# Reshaping a nanobody against ferrous iron transport protein A

The starting design is a nanobody that rests all three of its binding loops, the CDRs, against ferrous iron transport protein A from Streptomyces. Every structure and every effect on binding described here is computed, not measured in a laboratory.

The target, possibly one domain of the full protein: MEPVRKKDIHMTIRYYLSFSMDPLMPREGEGDFNFFALGDGEINSTGGTVVRLDPGQQGSLDVCTSDTRYVRRLEVAELTPGTQLCVVNKGNVGLIEIRALPDPKAPSSYLTFDATIWRQAIRSQ

The starting binder: QVQLQESGGGLVQPGGSLRLSCTASESLYRRALLGWYRQISGKERELVARISIGYVWTDYSDSVKGRFTITRDNTKNTVYLQMNSLKRGDTAVYYCNAFIYEDYKFVNIWGQGTQVTVSS

The predicted pose of the binder on its target:
Amino acid sequence: MEPVRKKDIHMTIRYYLSFSMDPLMPREGEGDFNFFALGDGEINSTGGTVVRLDPGQQGSLDVCTSDTRYVRRLEVAELTPGTQLCVVNKGNVGLIEIRALPDPKAPSSYLTFDATIWRQAIRSQ
Amino acid sequence: QVQLQESGGGLVQPGGSLRLSCTASESLYRRALLGWYRQISGKERELVARISIGYVWTDYSDSVKGRFTITRDNTKNTVYLQMNSLKRGDTAVYYCNAFIYEDYKFVNIWGQGTQVTVSS
């Protein structure tokens, strides 16, 4: 199974990444990987799950599909540059690597990350 | 266990002002996007204003821009709606709202509502 990859994605408040759309770029709304200004900042996946991998753990399709620690949401405060996340939604699996955190005092606050997406890795939508 | 508590509604003449307050429980305030919606009689509930507690971000409906201002005090878990230049068309029940993510979806939590009546 060959993934779709994109580096250096910049995503601001109320934007999401769709794992199934081409090109792989943020759009306003909600979907597979969301960044919202709930509380001090929240990451979630509408209808899906997320997990923060351990420091030093390298994500892969096998790791992301076998991990049982999935939660419904993560706070931005739980992230640091280099944090890897697994996201599972509608049979798609995403490995997200955080590169930069948003600045809460900036007029435009960006979450910056790399994405590796295995489409329909679990089952069809 | 009260999650959202509103105050500040009442009767006011056209052109007047009111200030609404909404205090959330600490656990709700910390995870929410907070604001107000209103329900004008015979219509559906509509956005008025909402504010982030953690970022420089607010959102106003077009009908209130320039007249209403939403602010917050994070030390009191409270948001405020300053309503100026009130019109008869602003008469509605105003609801405090907490927008959160719970159980795989976005969810609205509502206050009990406070009546604002603009009448001469």
């Amino acid at each position: 199974m060959e993934p779709v990859r994109k580096k250096d994605i910049h995503m601001t408040i109320r934007y999401y990444l769709s794992f199934s759309m081409d090109p792989l770029m943020p759009r306003e709304g909600e979907g597979d990987f969301n960044f919202f200004a709930l509380g001090d900042g929240e990451i979630n996946s509408t209808g899906g799950t997320v997990v923060r991998l351990d420091p030093g753990q390298q994500g892969s399709l096998d790791v992301c599909t076998s991990d049982t620690r999935y939660v419904r949401r993560l706070e931005v405060a739980e992230l640091t540059p280099g944090t890897q996340l697994c996201v599972v939604n509608k049979g798609n699996v995403g490995l997200i690597e955080i590169r930069a955190l948003p600045d809460p005092k900036a007029p435009s606050s960006y979450l910056t990350f790399d994405a590796t997406i295995w489409r329909q890795a679990i089952r069809s939508q | 266990q009260v999650q959202l508590q509103e105050s500040g509604g009442g009767l006011v003449q056209p052109g007047g002002s009111l200030r609404l307050s909404c205090t959330a429980s600490e656990s709700l305030y910390r995870r929410a996007l907070l604001g107000w919606y209103r329900q004008i009689s015979g219509k559906e509930r509509e956005l008025v204003a909402r504010i982030s507690i953690g970022y420089v971000w607010t959102d106003y409906s077009d009908s209130v821009k320039g007249r209403f201002t939403i602010t917050r005090d994070n030390t009191k878990n409270t948001v405020y709606l300053q309503m100026n230049s009130l019109k008869r068309g602003d008469t509605a029940v105003y609801y405090c709202n907490a927008f959160i993510y719970e159980d795989y979806k976005f969810v609205n939590i509502w206050g009990q509502g406070t009546q604002v009546t603009v009448s001469s």

Numbering runs sequentially along each chain, not by an antibody scheme. In CDR1, Ala32 makes a backbone hydrogen bond with target Gly39. In CDR2, Ile53 leans on that same glycine, while Tyr55 nestles among target residues including Ile13, Asp40 and Pro104. In CDR3, Phe99 and Phe106 cover target Phe36 and Leu38, and Tyr101 and Tyr104 reach target Arg72.

Each step modifies the working design, the best so far, and is compared with it.

## Step 1: Valine in place of Ile53

This substitution sharply decreases the binder's predicted affinity. Isoleucine rests against target Gly39, and with valine, one carbon smaller, the binder cannot be placed reliably. That small contact may demand a close fit, and Ile53 stays.

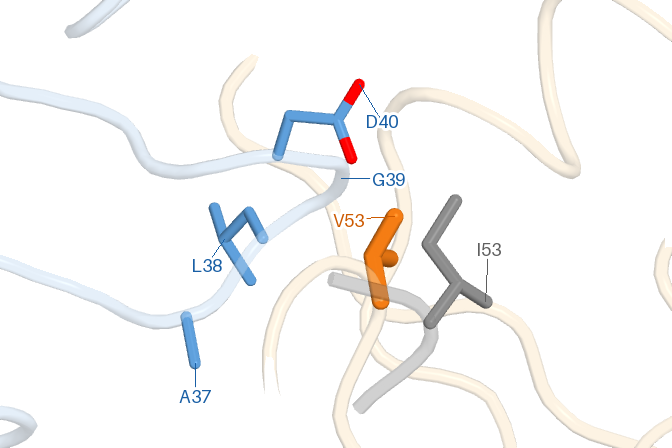
Valine (new, orange) in place of Ile53 (old, gray), overlaid on the earlier pose beside target Leu38, Gly39 and Asp40 (blue). Here and below, any dashes link polar atoms that lie close in one sampled model; a bond that most other predictions lack is treated as absent in the text.

## Step 2: Threonine in place of Tyr101, lysine in place of Phe106

This variant is predicted to perform on par with the working design. Thr101 gives up tyrosine's contacts around target Asn44 and Arg72, instead touching target Phe36 and Leu38 and hydrogen-bonding to Glu42. Lys106 trades aromatic packing for a salt bridge with target Glu30. Gains and losses seem to cancel, and neither substitution is kept.

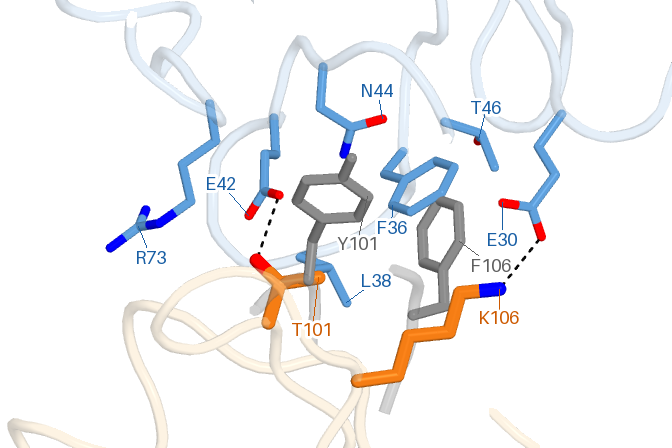
Thr101 and Lys106 substitutions near target Glu30, Phe36, Leu38 and Glu42.

## Step 3: Leucine in place of Arg30, phenylalanine in place of Leu33

With this pair, the binder is expected to bind far less avidly. Both original residues only graze the target around Gly39, and the variant finds no convincing position, so contacts explain little. Both are dropped.

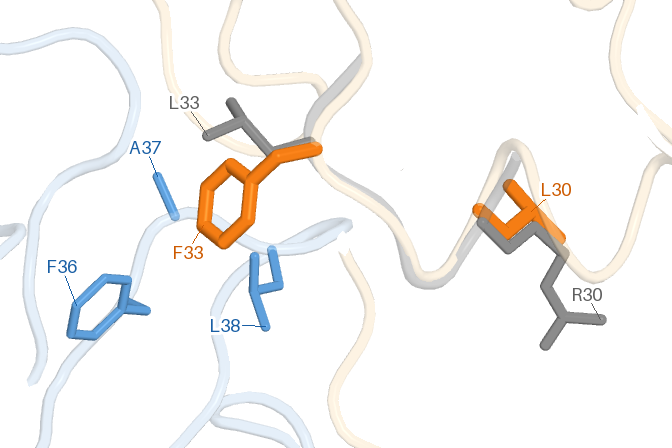
Leu30 and Phe33 substitutions, overlaid on the earlier pose near target Phe36, Ala37 and Leu38.

## Step 4: Alanine in place of Val56, phenylalanine in place of Tyr101

Together these substitutions increase predicted affinity. Ala56 preserves valine's backbone hydrogen bond with target Pro104 and its contact with Lys105. Phe101, lacking a hydroxyl, loses the hydrogen bond to target Ser45 and settles against Asn44, Ser45 and Thr46. A plain ring may fit that surface better, though either substitution could be responsible. Both carry forward.

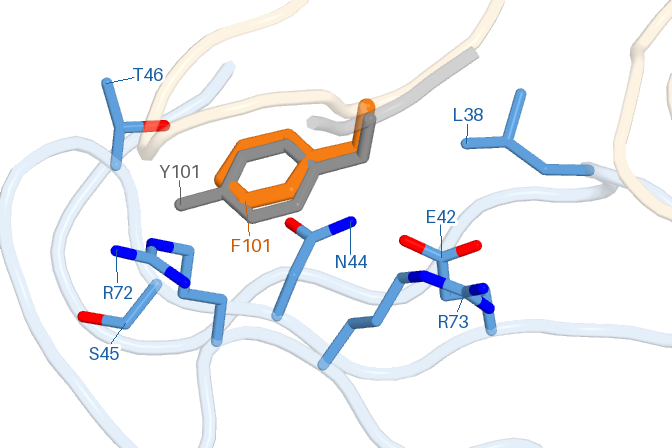
Phenylalanine in place of Tyr101, near target Asn44, Ser45 and Thr46.

## Step 5: Serine in place of Phe101

The serine variant performs far worse than the working design in the predictions. It loses the ring's packing along target Asn44 to Thr46 and scarcely reaches anything else. Contacts shift elsewhere too, and binder Asp59 loses its salt bridge with target Arg14. The ring may help steady the whole pose, and it stays.

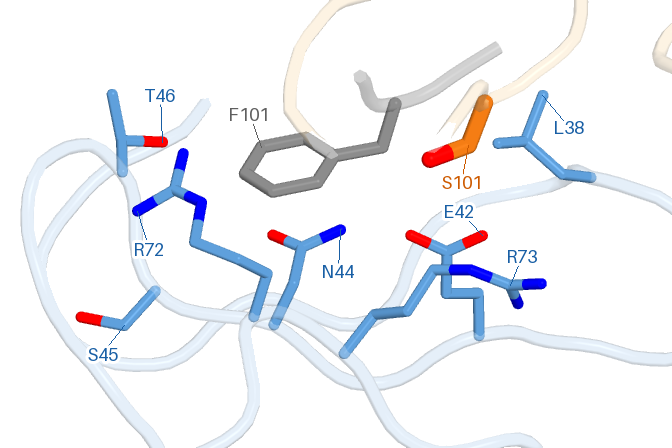
Serine in place of Phe101, near target Leu38, Glu42 and Asn44.

## Step 6: Leucine in place of Phe99, glycine in place of Tyr104

With these substitutions, the modelled binder may well bind more avidly. Leu99 touches both target Phe36 and Leu38, where phenylalanine now reaches only Phe36. Gly104 sheds tyrosine's packing but retains the backbone hydrogen bond with target Gly47. Binder Leu33 and Phe101 also gain contacts, suggesting that a slimmer CDR3 seats more comfortably. The pair joins the working design.

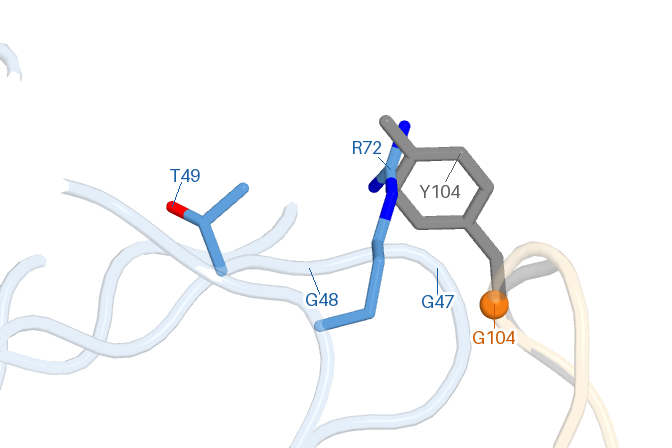
Glycine in place of Tyr104, near target Gly47, Gly48 and Arg72.

## Step 7: Proline in place of Leu99, serine in place of Gly104

This pair greatly decreases computed affinity. Ser104 adds hydrogen bonds to target Gly48 and Arg72, but Pro99 loses target Phe36 and only brushes Leu38. The polar gains perhaps cannot repay lost hydrophobic packing and proline's constraint on the backbone. Neither is kept.

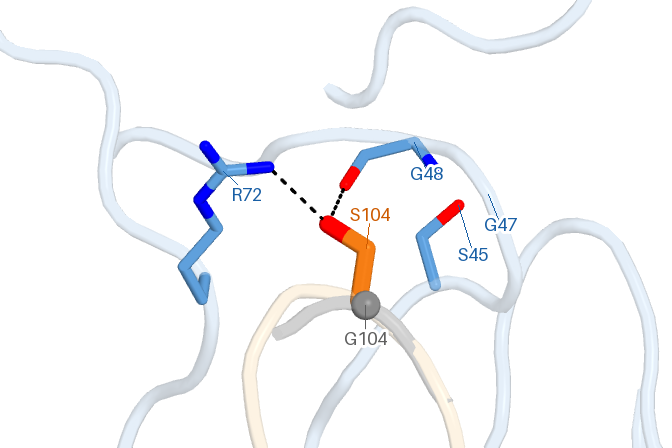
Serine in place of Gly104, near target Gly47, Gly48 and Arg72.

## Step 8: Glutamate in place of Ser52, isoleucine in place of Ala56

This variant is predicted to fare much worse than the working design. Ser52 lightly touches target Ala37 and Gly39, and Ala56 bonds to the backbone of target Pro104. Larger side chains might crowd these spots, but no dependable pose emerges to show it. Both are discarded.

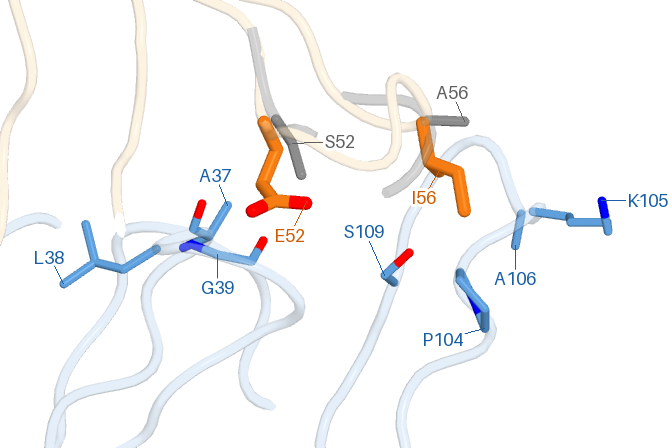
Glu52 and Ile56 substitutions, overlaid on the earlier pose near target Ala37, Gly39 and Pro104.

## Step 9: Leucine in place of Ile53, aspartate in place of Gly104

With this pair, the binder is expected to hold the target far less tightly. Leu53 still meets target Gly39, but Asp104 loses the backbone bond to target Gly47. Binder Ala56 and Asp59 also lose their links to target Pro104 and Arg14, which suggests a broadly disturbed fit. The working design stands.

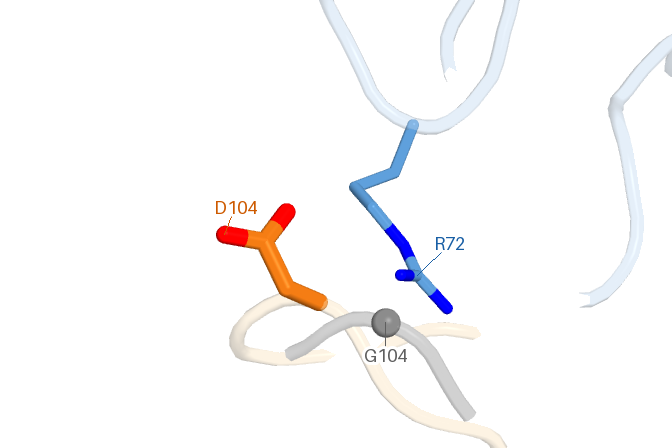
Aspartate in place of Gly104 near target Arg72, with the old binder overlaid on the new pose.

## Step 10: Asparagine in place of Ala56, tyrosine in place of Phe101

These substitutions cut predicted affinity steeply. Asn56 exchanges the backbone bond with target Pro104 for a hydrogen bond to Lys105. Tyr101 regains its bond to target Ser45 but leaves Thr46. As in step 4, that bond accompanies the poorer design, though neither step isolates it. Both are dropped.

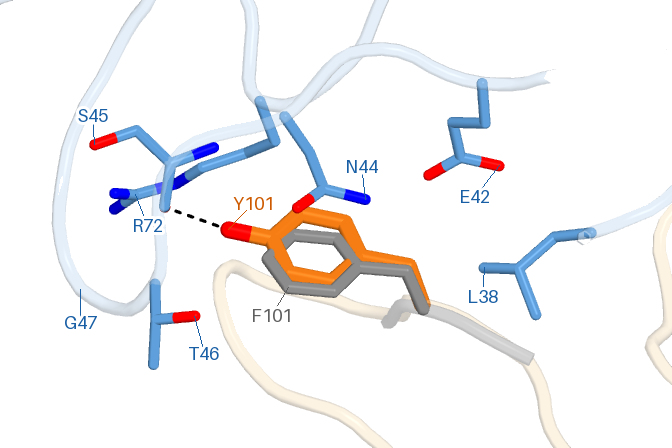
Tyrosine in place of Phe101, near target Asn44, Ser45 and Arg72.

## Step 11: Phenylalanine in place of Tyr55, asparagine in place of Ala56

In the predictions, this variant roughly matches the working design. Phe55 keeps tyrosine's packing without the hydrogen bond to target Asp40, so the hydroxyl looks dispensable. Asn56 here retains the backbone bond with target Pro104, hinting that asparagine alone does not explain step 10. Neither is adopted.

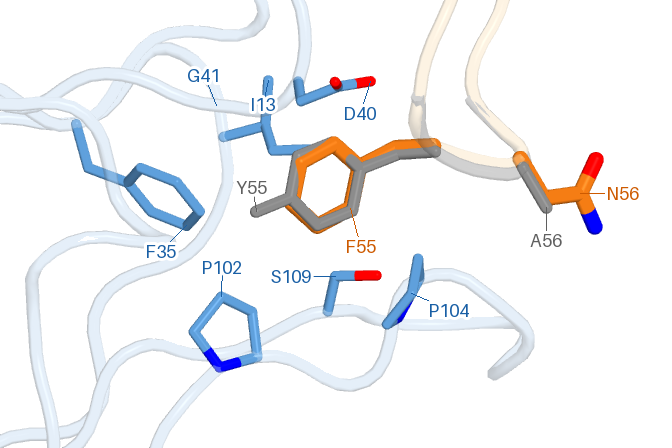
Phe55 and Asn56 substitutions near target Ile13, Asp40 and Pro104.

## Step 12: Isoleucine in place of Tyr55, proline in place of Ala56

With these two, the modelled binder may well bind just as before. Of tyrosine's partners, Ile55 keeps only target Ile13, and Pro56 touches target Pro104 without a hydrogen bond. In possible compensation, binder Ser52 and Gly54 gain hydrogen bonds to target Gly39, and binder Trp57 meets target Ala37. The working design is unchanged.

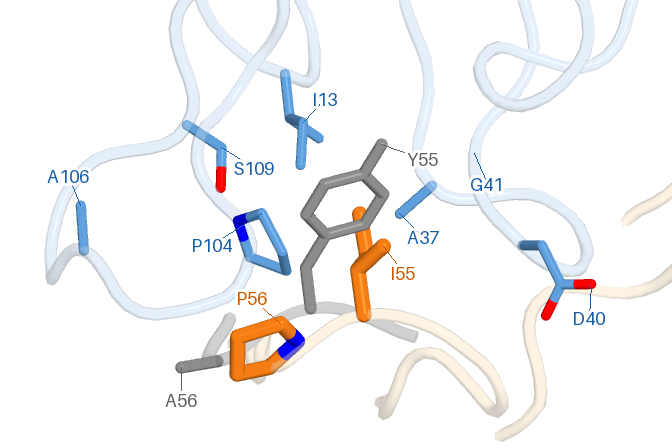
Ile55 and Pro56 substitutions near target Ile13, Ala37 and Pro104.

## Step 13: Lysine in place of Leu33, glutamate in place of Phe101

This pair severely lowers predicted affinity. Leu33 lies against target Phe36, Ala37 and Leu38, and Phe101 against target Asn44, Thr46 and Arg72. The variant has no trustworthy pose, plausibly because burying charges at these packing sites is costly. Neither is kept.

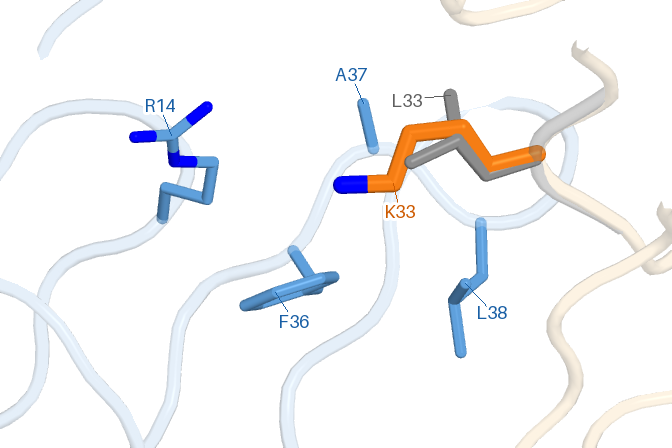
Lysine in place of Leu33, overlaid on the earlier pose near target Phe36, Ala37 and Leu38.

## Step 14: Leucine in place of Phe101, threonine in place of Gly104

The computed performance falls far below that of the working design. The substitutions remove the ring beside target Asn44 and put a branched residue where glycine bonds to target Gly47. Either could spoil the fit, but the variant's placement is too uncertain to tell. Both are set aside.

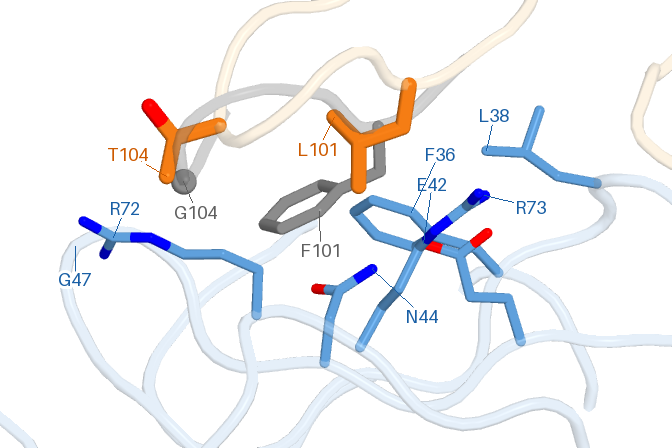
Leu101 and Thr104 substitutions near target Asn44, Gly47 and Arg72.

## Step 15: Proline in place of Ala56

With proline alone, the binder is expected to bind much as before. Proline has no backbone NH to donate, and the hydrogen bond with target Pro104 gives way to packing against it. The trade appears even, and Ala56 stays.

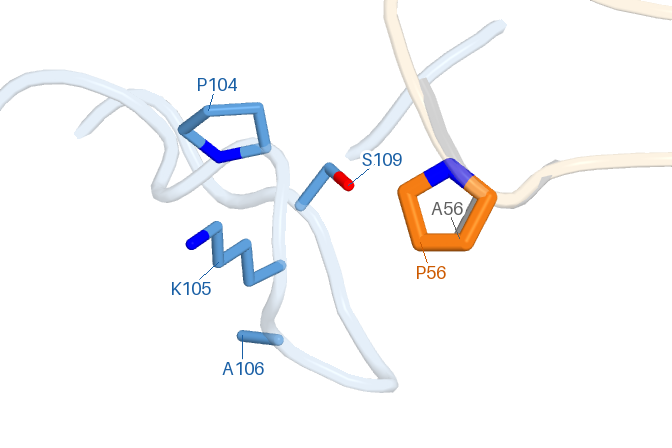
Proline in place of Ala56, near target Pro104 and Lys105.

## Step 16: Glutamate in place of Arg31, tryptophan in place of Tyr55

These substitutions strongly decrease predicted affinity. Glu31 turns a like-charge encounter with target Arg73 into a salt bridge, while Trp55 keeps most of tyrosine's contacts and adds target Val76 and Asp103. Those contacts look favorable and do not explain the loss. Both are dropped.

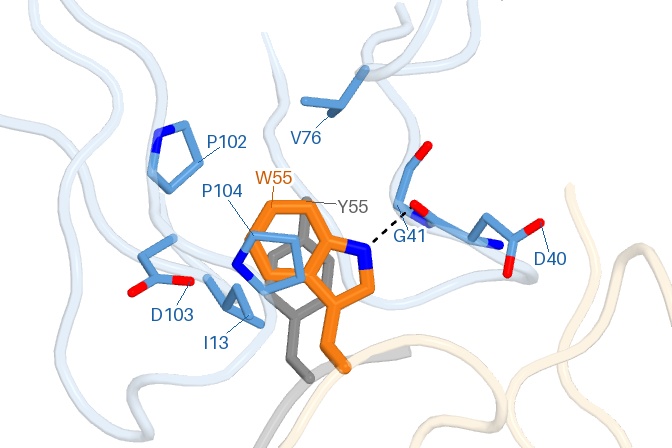
Tryptophan in place of Tyr55, near target Ile13, Val76 and Pro104.

## Step 17: Leucine in place of Tyr55

This variant is predicted to outperform the working design. Leu55 keeps target Ile13, Asp40, Gly41 and Pro104 as neighbors, surrendering tyrosine's other packing and its hydrogen bond. Binder Phe101 loses target Arg72, but binder Ser52 gains a hydrogen bond to target Gly39, and binder Trp57 reaches target Ala37.

The smaller side chain may let CDR2 settle more snugly. Isoleucine accompanies similar gains in step 12, but retains less packing of its own. Leu55 carries forward.

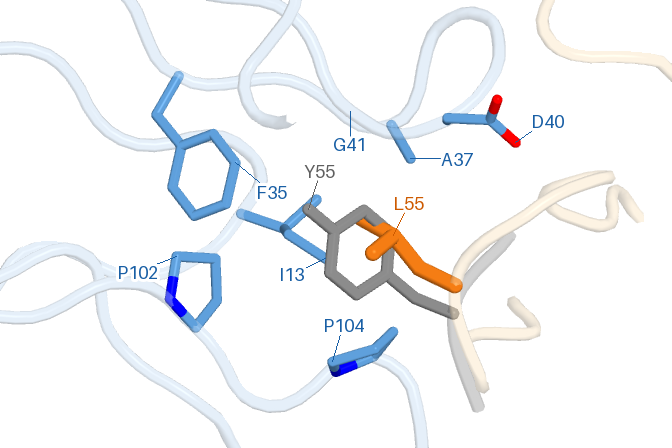
Leucine in place of Tyr55, near target Ile13, Asp40, Gly41 and Pro104.

## Step 18: Isoleucine in place of Leu33, arginine in place of Gly54

With this pair, the binder is expected to bind much less avidly. Leu33 covers target Phe36 to Leu38, and Gly54 bonds to the backbone of target Gly39. No reliable pose results, perhaps because this close approach cannot accommodate arginine's bulk or isoleucine's branching. Neither is kept.

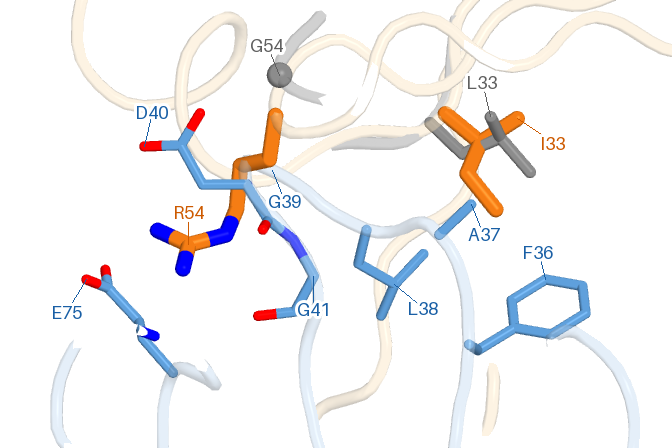
Ile33 and Arg54 substitutions, overlaid on the earlier pose near target Phe36, Leu38 and Gly39.

## The final design

The best design comes from step 17 and is predicted to bind far better than the start. It carries five substitutions: Leu55, Ala56, Leu99, Phe101 and Gly104.

Its sequence: QVQLQESGGGLVQPGGSLRLSCTASESLYRRALLGWYRQISGKERELVARISIGLAWTDYSDSVKGRFTITRDNTKNTVYLQMNSLKRGDTAVYYCNALIFEDGKFVNIWGQGTQVTVSS

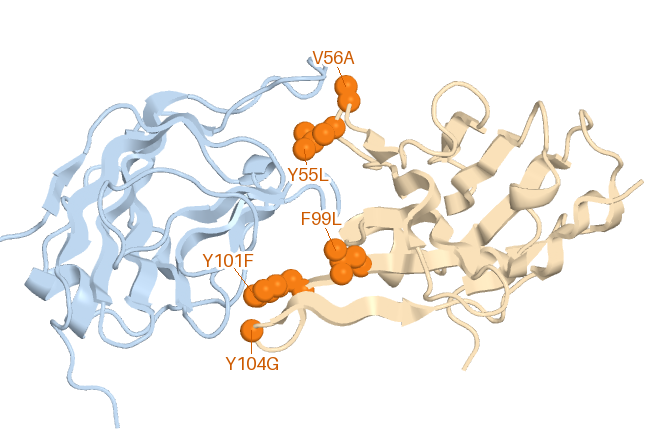
The final complex, with the target pale blue, the binder pale orange and side chains that differ from the start as orange spheres.

## What this target wants from a binder

The predictions favor a close fit around target Phe36 to Gly39. Binder Leu33, Leu99 and Phe106 supply hydrophobic cover for target Phe36 and Leu38. Binder Ala32, Ser52 and Gly54, all small, hydrogen-bond to target Gly39, with Ile53 packed alongside.

At binder position 55, leucine is favored over tyrosine despite touching less of the target. Position 56 accepts alanine or proline. Phenylalanine is the best-supported choice at 101, and glycine at 104 keeps the backbone bond to target Gly47, although its benefit is seen only together with Leu99.

The predictions argue against shrinking Ile53 to valine or Phe101 to serine. Less specifically, paired substitutions warn against replacing Leu33, putting large charged residues at 52 or 54, or placing proline at 99. Extra hydrogen bonds and salt bridges are no guarantee of improvement: the modelled gains come with trimmed, mostly nonpolar side chains that preserve the backbone-to-backbone bonds.